# Fitting a nanobody to the FKBP-type domain of trigger factor

A greasy pocket with a polar rim asks two things of a binder: to bury nonpolar surface, and to satisfy the charges and backbone groups it covers along the way. That was the problem posed by the FKBP-type PPIase domain of Helicobacter pylori trigger factor. All structures and outcomes here came from computational prediction, judged at the interface, rather than from measurement.

Target sequence: DDKLTIDFEGFIDNAPFEGGKAENFNLILGSKQMLEDFEKALLGMQAGEEKEFPLTFPSKYHAEHLAGKEAFFKVKLHQIQAREML

Starting nanobody (VHH): QVQLQESGGGLVQPGGSLRLSCAASGRISSNYATSWFRQAPGKEREFVATAGGSAGRAFYADSVQGRFTVSRDNAKNTVYLQMNSLKPEDTAVYYCAIIRILGRSETNYYWGQGTQVTVSS

Modelled complex:
């Protein structure tokens, strides 16, 4: 669907973790690039908005060191570029 | 484009030590983590450790906890795996990879070519 340009930073046990941060990251909603719960948390955001949300990694996860862990994310949405859909 | 090159493997006696290096040829985006994996003959590739970066913590598989240490030299764009108290069970090809932590699957991993570690009794 829409293309979002975001900043995000994730925390586990109140500490950042490697791979959990990006600036000006391009994400296409519905593309299945990212964890479903991460994409779902962005639904309804408007450009310029900041949001904080929890995210629990799946108990079976490809990054095994994160499996089942509870994280907290801060996201800033810079831009929404709508894509034409039916 | 980032290329990864492991080095430092070799033959060592049980109880010995080796330090592996994973050098990256270019910039790694902050949404990736650098991890070590290993694959012994006839077995599936398994997780060993993930580097912690400047602000984050490292993670280790239970089988290597307390014996292996990951560190980073940002000036050399290199991640290290210090392996102490090596056992024959540690014999494997060791791979480094950069992985998209928030991605859905392993399809977005970028792998090095691997370095052989052999611990002979």
């Amino acid at each position: 669907d829409d293309k979002l340009t975001i900043d995000f930073e994730g925390f586990i046990d109140n500490a950042p973790f490697e791979g959990g941060k990006a600036e000006n990251f391009n994400l296409i909603l519905g593309s299945k690039q990212m964890l479903e719960d991460f994409e779902k948390a962005l639904l309804g955001m408007q450009a310029g908005e900041e949001k904080e949300f929890p995210l629990t990694f799946p108990s079976k996860y490809h990054a095994e060191h994160l499996a089942g862990k509870e994280a907290f994310f801060k996201v800033k949405l810079h831009q929404i570029q709508a894509r034409e859909m039916l | 484009q980032v290329q990864l090159q492991e080095s430092g493997g070799g033959l060592v006696q049980p109880g010995g030590s080796l330090r592996l290096s994973c050098a990256a040829s270019g910039r790694i985006s902050s949404n990736y983590a650098t991890s070590w994996f290993r694959q012994a003959p006839g077995k599936e590739r398994e997780f060993v450790a993930t580097a912690g970066g400047s602000a984050g913590r490292a993670f280790y598989a239970d089988s290597v906890q307390g014996r292996f240490t990951v560190s980073r030299d940002n000036a050399k764009n290199t991640v290290y795996l210090q392996m102490n108290s090596l056992k024959p069970e540690d014999t494997a090809v060791y791979y480094c990879a950069i992985i998209r932590i928030l991605g859905r699957s392993e399809t977005n991993y970028y792998w090095g070519q691997g370095t052989q570690v052999t611990v002979s009794s």

Numbering runs sequentially along each chain rather than by an antibody scheme. Every change was made to the binder, and each mutant was built on, and compared with, the best design so far, called the incumbent.

In the starting model, CDR3 set L102 among target F8, M34, F38, F57 and F73. CDR1 paired with the target backbone at G19 and K21, while CDR2 and the framework covered target H65.

## The rim around target E18 and M34

Introducing A33L in CDR1 with E106S in CDR3 gave a large decline in predicted binding. The alanine had packed against target E18 and the glutamate against target H62, but the mutant could not be placed on the target with confidence. Leucine may have crowded a snug spot, although the two changes could not be separated.

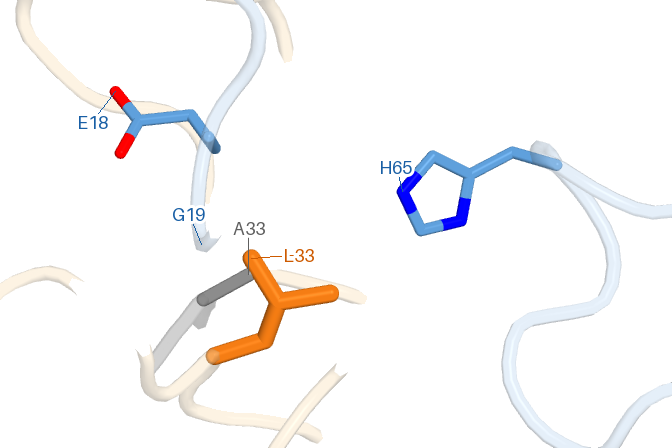
A33L is shown near target E18, G19 and H65, with the old side chain gray, the new one orange and target residues blue. Here and below, any dashes link polar atoms that lie close in one sampled model; only those that persist from model to model count as bonds in the text.

For predicted binding, S30V in CDR1 with R104H in CDR3 was detrimental. The serine had hydrogen-bonded to the target backbone at G19 and K21, and the arginine had lain against target K32, M34 and E36. No reliable model of the mutant complex emerged. Valine lacks serine's hydroxyl and histidine lacks arginine's reach, so either might have contributed.

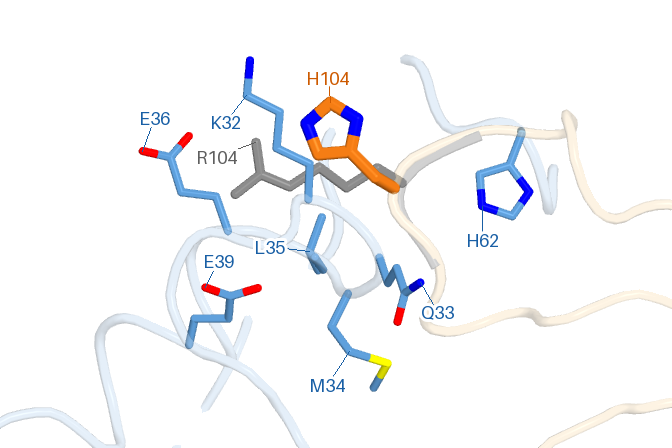
R104H is shown with target residues K32 to E36, E39 and H62.

With A33Y and the CDR2 change G56F, binding was expected to fall far below the incumbent's. The glycine had only grazed target P16 and F17, and the new binding mode was uncertain. This second poor result with a larger residue at binder position 33 suggested limited room beside target E18, though phenylalanine added bulk too.

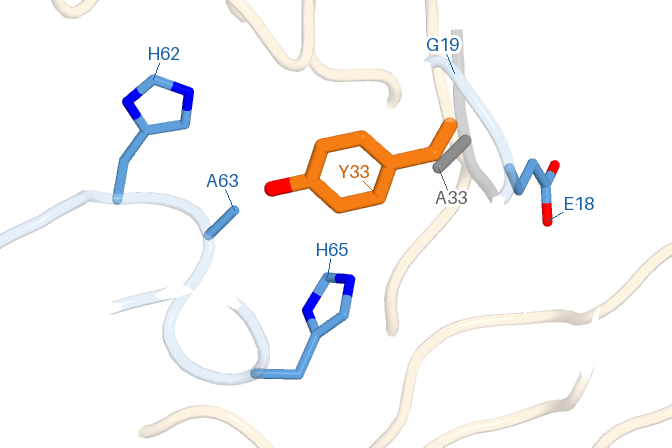
A33Y is shown near target E18, G19, H62 and H65.

After G52A and G56L, both in CDR2, the modelled interaction was essentially undisturbed. Alanine brushed target E18 as glycine had. Leucine now packed against target P16, F17 and E18, while binder I101 lost its contact with target F17. The new packing may simply have offset the old, and the starting design stayed.

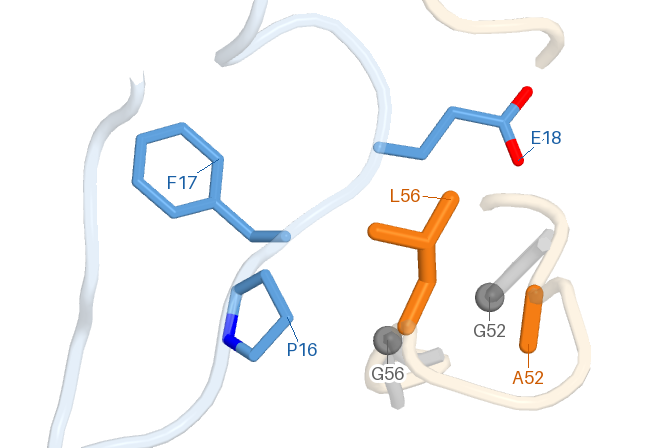
G56L and G52A are shown beside target P16, F17 and E18.

## The flanks at target F25 and H65

When the CDR3 mutant R100Q was examined, the result was a predicted gain. Arginine had lightly touched target Q33, M34 and H62, and glutamine touched target F25, M34 and H62 just as lightly. These contacts did not explain the gain, though a shorter, neutral side chain may have been easier to accommodate without an acidic partner. Q100 was carried forward.

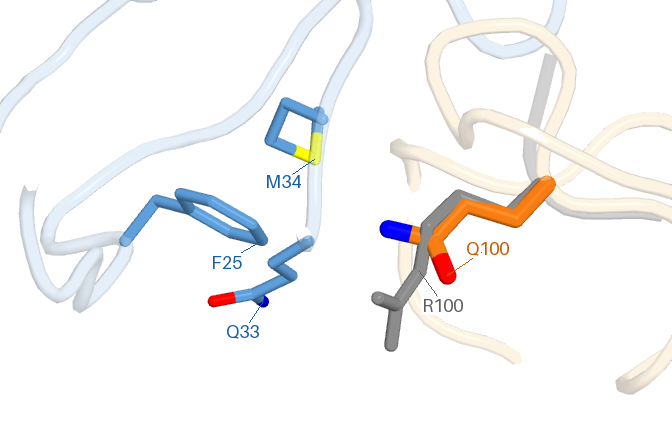
R100Q is shown near target F25, Q33 and M34.

Introduced together, N31W and Y32K in CDR1 and T50S in CDR2 had no appreciable effect on predicted binding. Tryptophan kept the backbone bond to target K21 and the packing on F25, and also reached A22. The new lysine, like the tyrosine, hardly met the target. Serine still packed on target H65 but lost threonine's hydrogen bond to it. Gain and loss perhaps cancelled, and none of these changes was kept.

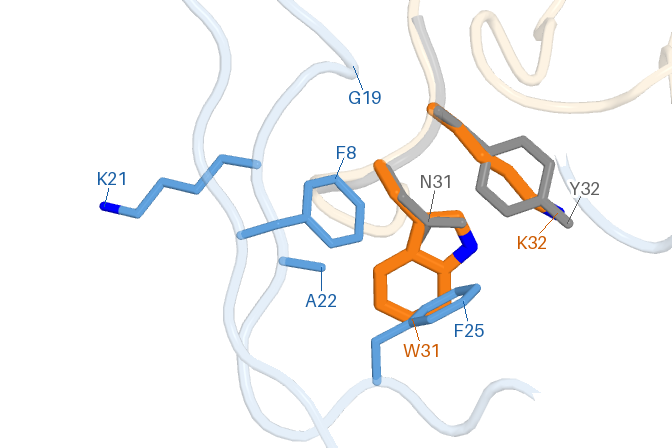
N31W and Y32K are shown near target G19, K21, A22 and F25.

Combining A55G and F59W in CDR2 with T107S in CDR3 brought an improvement in computed binding. Binder position 55 only skimmed target P16 before and after, and position 107 made no lasting contact. Tryptophan retained phenylalanine's packing on target H65, L66 and K69, and exchanged F17 for I12. Its broader ring plausibly suited this partly nonpolar shelf, but no mutant isolated that effect. All three changes entered the incumbent.

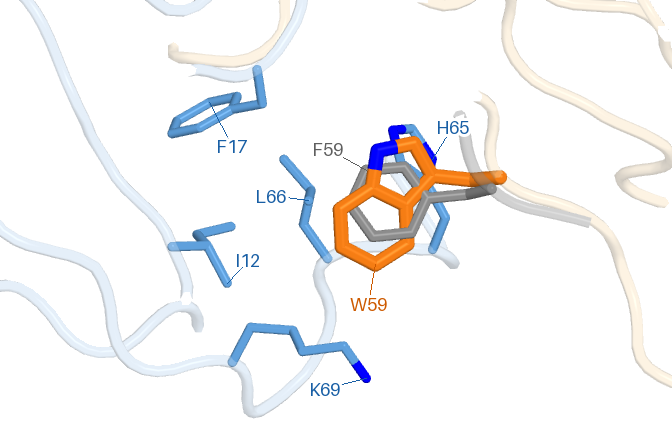
F59W is shown with target I12, F17, H65, L66 and K69.

## The loops on either side of the pocket

A33F with the CDR3 change Y109L was strongly detrimental to predicted binding. The alanine had rested on target E18, and the tyrosine had packed on target H62 and hydrogen-bonded to it. The mutant had no dependable bound arrangement. Leucine's side chain cannot form hydrogen bonds, but crowding at binder position 33 was the explanation shared with the earlier leucine and tyrosine substitutions there.

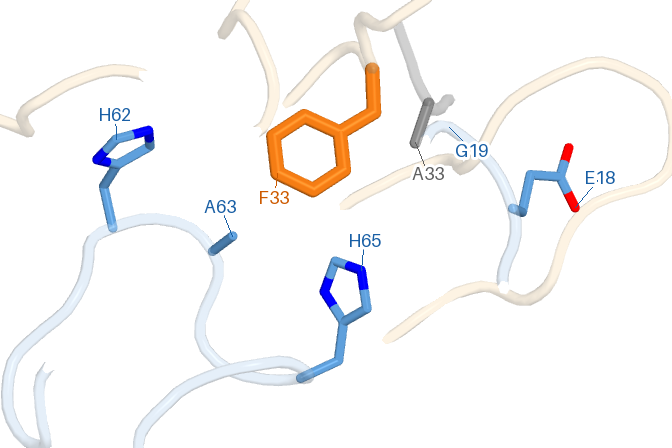
A33F is shown near target E18, G19, H62 and H65.

With S105P in CDR3, binding was expected to decrease relative to the incumbent. Both residues made only glancing contact with target H62. Elsewhere, binder Q100 gained a backbone hydrogen bond to target H62, but binder Y109 lost a hydrogen bond to that histidine and framework F47 lost its packing on target E64. Proline restricts the backbone, so it may have acted by shifting its neighbours.

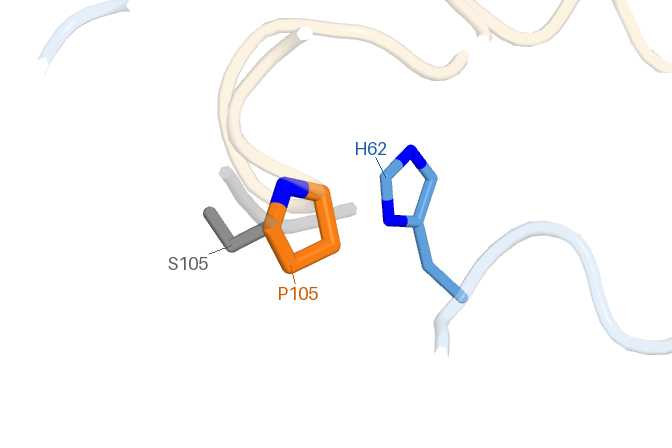
S105P is shown beside target H62.

G53S and R57D in CDR2, together with I101E in CDR3, severely undermined the modelled interaction. The glycine had made a backbone hydrogen bond to target E18, and the arginine by now only brushed target D13 and P16. The isoleucine had packed against target F17, G19, F57 and L66. Although the mutant's placement was too uncertain to read, a carboxylate among those nonpolar groups would probably be costly, and aspartate near target D13 might have added repulsion.

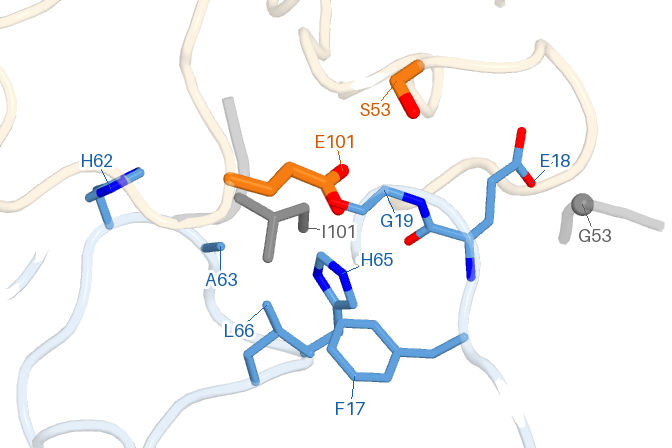
I101E and G53S are shown with target F17, E18, G19, H65 and L66.

For G53S paired with Y109R, the result was a predicted gain over the incumbent. Serine packed on target F17 and E18 in place of glycine's backbone bond, while binder I101 lost contact with target F17. Arginine traded tyrosine's contacts with target H62 for a salt bridge to target E64. Charge pairing was a plausible benefit, although the credit could not be divided. Both changes were kept, which suggested that G53S alone had not caused the preceding loss.

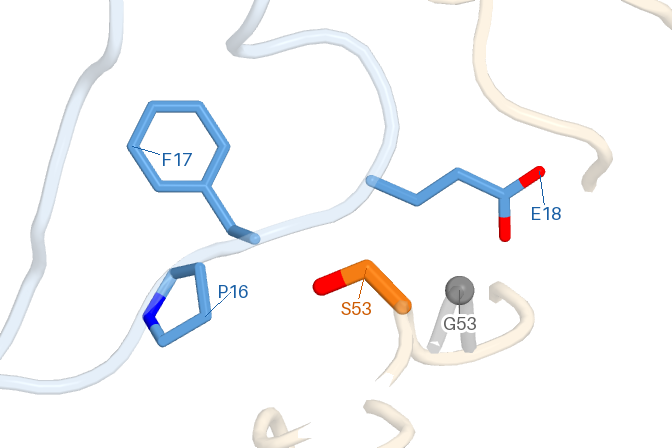
G53S is shown beside target P16, F17 and E18.

## CDR3 between target M34 and H62

When introduced together, G56S, G103P and R109Y greatly impaired predicted binding. Binder G56 had been marginal to the interface, G103 had made backbone hydrogen bonds to target Y61 and H62, and R109 had paired with target E64. The new complex could not be modelled reliably. Tyrosine could not preserve the salt bridge, and proline may have strained the loop.

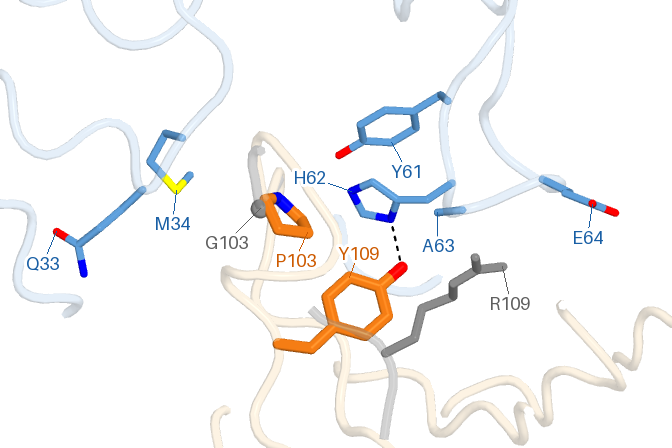
G103P and R109Y are shown with target Q33, M34 and Y61 to E64.

G103P on its own gave a decline in predicted binding, though a smaller one. Proline kept the backbone bonds to target Y61 and H62 and added packing on M34. Other contacts appeared too, but binder N31 lost target F25 and binder F47 lost target E64. The contacts offered no clear cause, though glycine's conformational freedom may have helped seat the loop.

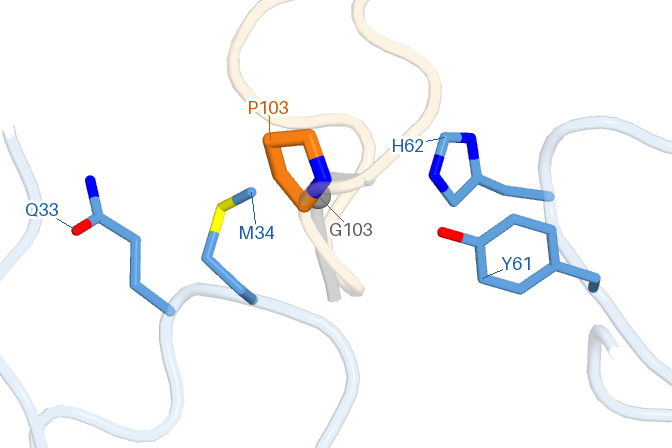
G103P is shown with target Q33, M34, Y61 and H62.

The CDR3 combination Q100R, G103P and S105I was highly detrimental in the prediction. Arginine lost glutamine's backbone bond to target H62, proline kept the bond to H62 but not to Y61, and isoleucine made no steady contact. Despite new contacts elsewhere, the same packing on target F25 and E64 disappeared. The result fitted the preferences already seen for glutamine at binder position 100 and glycine at 103.

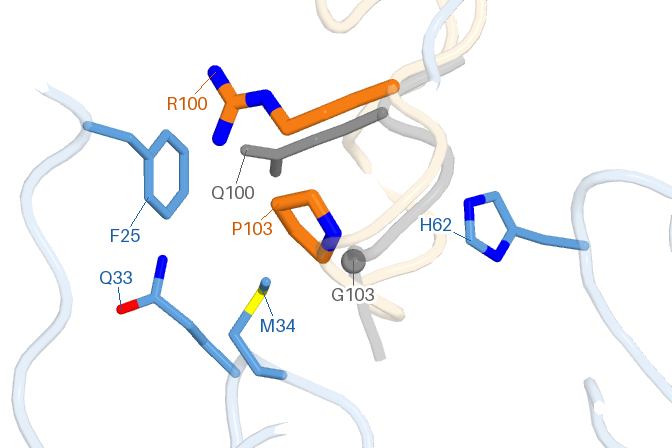
G103P and Q100R are shown near target F25, Q33, M34 and H62.

With R104Q, binding was expected to stay about level with the incumbent's. Glutamine preserved the backbone bond to target Q33 and the packing on M34, giving up contact with K32. Binder R109 gained a bond to the backbone of target H62, and binder F47 lost target E64. A positive charge therefore seemed dispensable at binder position 104, but the incumbent kept its arginine.

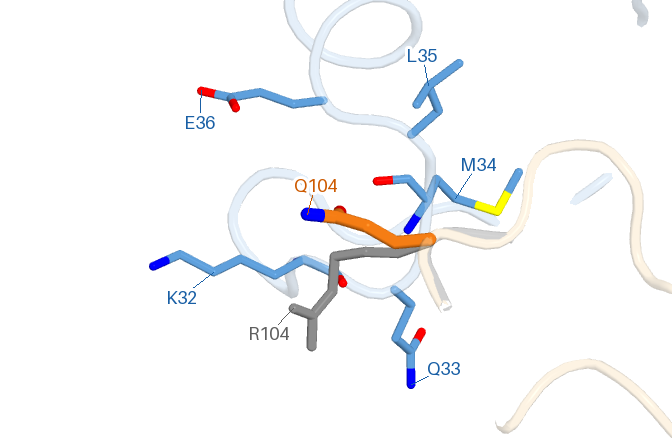
R104Q is shown along target residues K32 to E36.

R104Y with S105I weakened the modelled interaction. Tyrosine kept the bond to target Q33 and packed on M34 and L35 instead of K32 and M34. Isoleucine grazed target K32, where serine had grazed H62. Contacts elsewhere shifted as they had with R104Q, so those shifts did not explain the loss. A rigid ring at binder position 104 or a branched residue at 105 may have fitted the loop poorly.

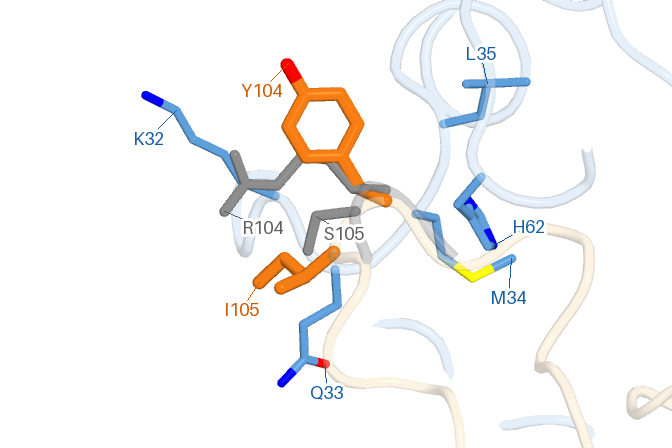
R104Y and S105I are shown with target residues K32 to L35 and H62.

## What this surface asks of a binder

The best design carried G53S, A55G, F59W, R100Q, T107S and Y109R. It had a confidently modelled interface and was predicted to bind far better than the start.

Final sequence: QVQLQESGGGLVQPGGSLRLSCAASGRISSNYATSWFRQAPGKEREFVATAGSSGGRAWYADSVQGRFTVSRDNAKNTVYLQMNSLKPEDTAVYYCAIIQILGRSESNRYWGQGTQVTVSS

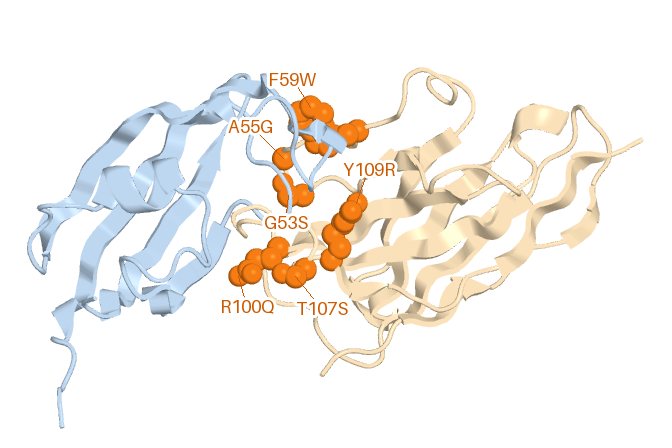
The whole final complex is shown with the target pale blue, the binder pale orange and side chains that differ from the start as orange spheres.

The predictions favored a nonpolar CDR3 tip, with binder I101 against target F57 and L66 and binder L102 in the aromatic pocket, although L102 was never varied. Around that tip they favored neutral glutamine at binder position 100, glycine at 103 for the backbone beside target Y61 and H62, and a flexible arginine or glutamine at 104 along target M34.

At the rim, the favored design held tryptophan at binder position 59 over target H65 and L66, arginine at 109 opposite target E64, and serine at 53 beside target F17, each adopted along with other changes. It preserved the backbone pairing of binder S30 and N31 with target G19 and K21, and the salt bridge from framework R72 to target E18.

The predictions argued directly against proline at binder positions 103 and 105. On the less certain evidence of combined changes, they also disfavored bulk at 33, an acidic residue at 101, and rings at 104.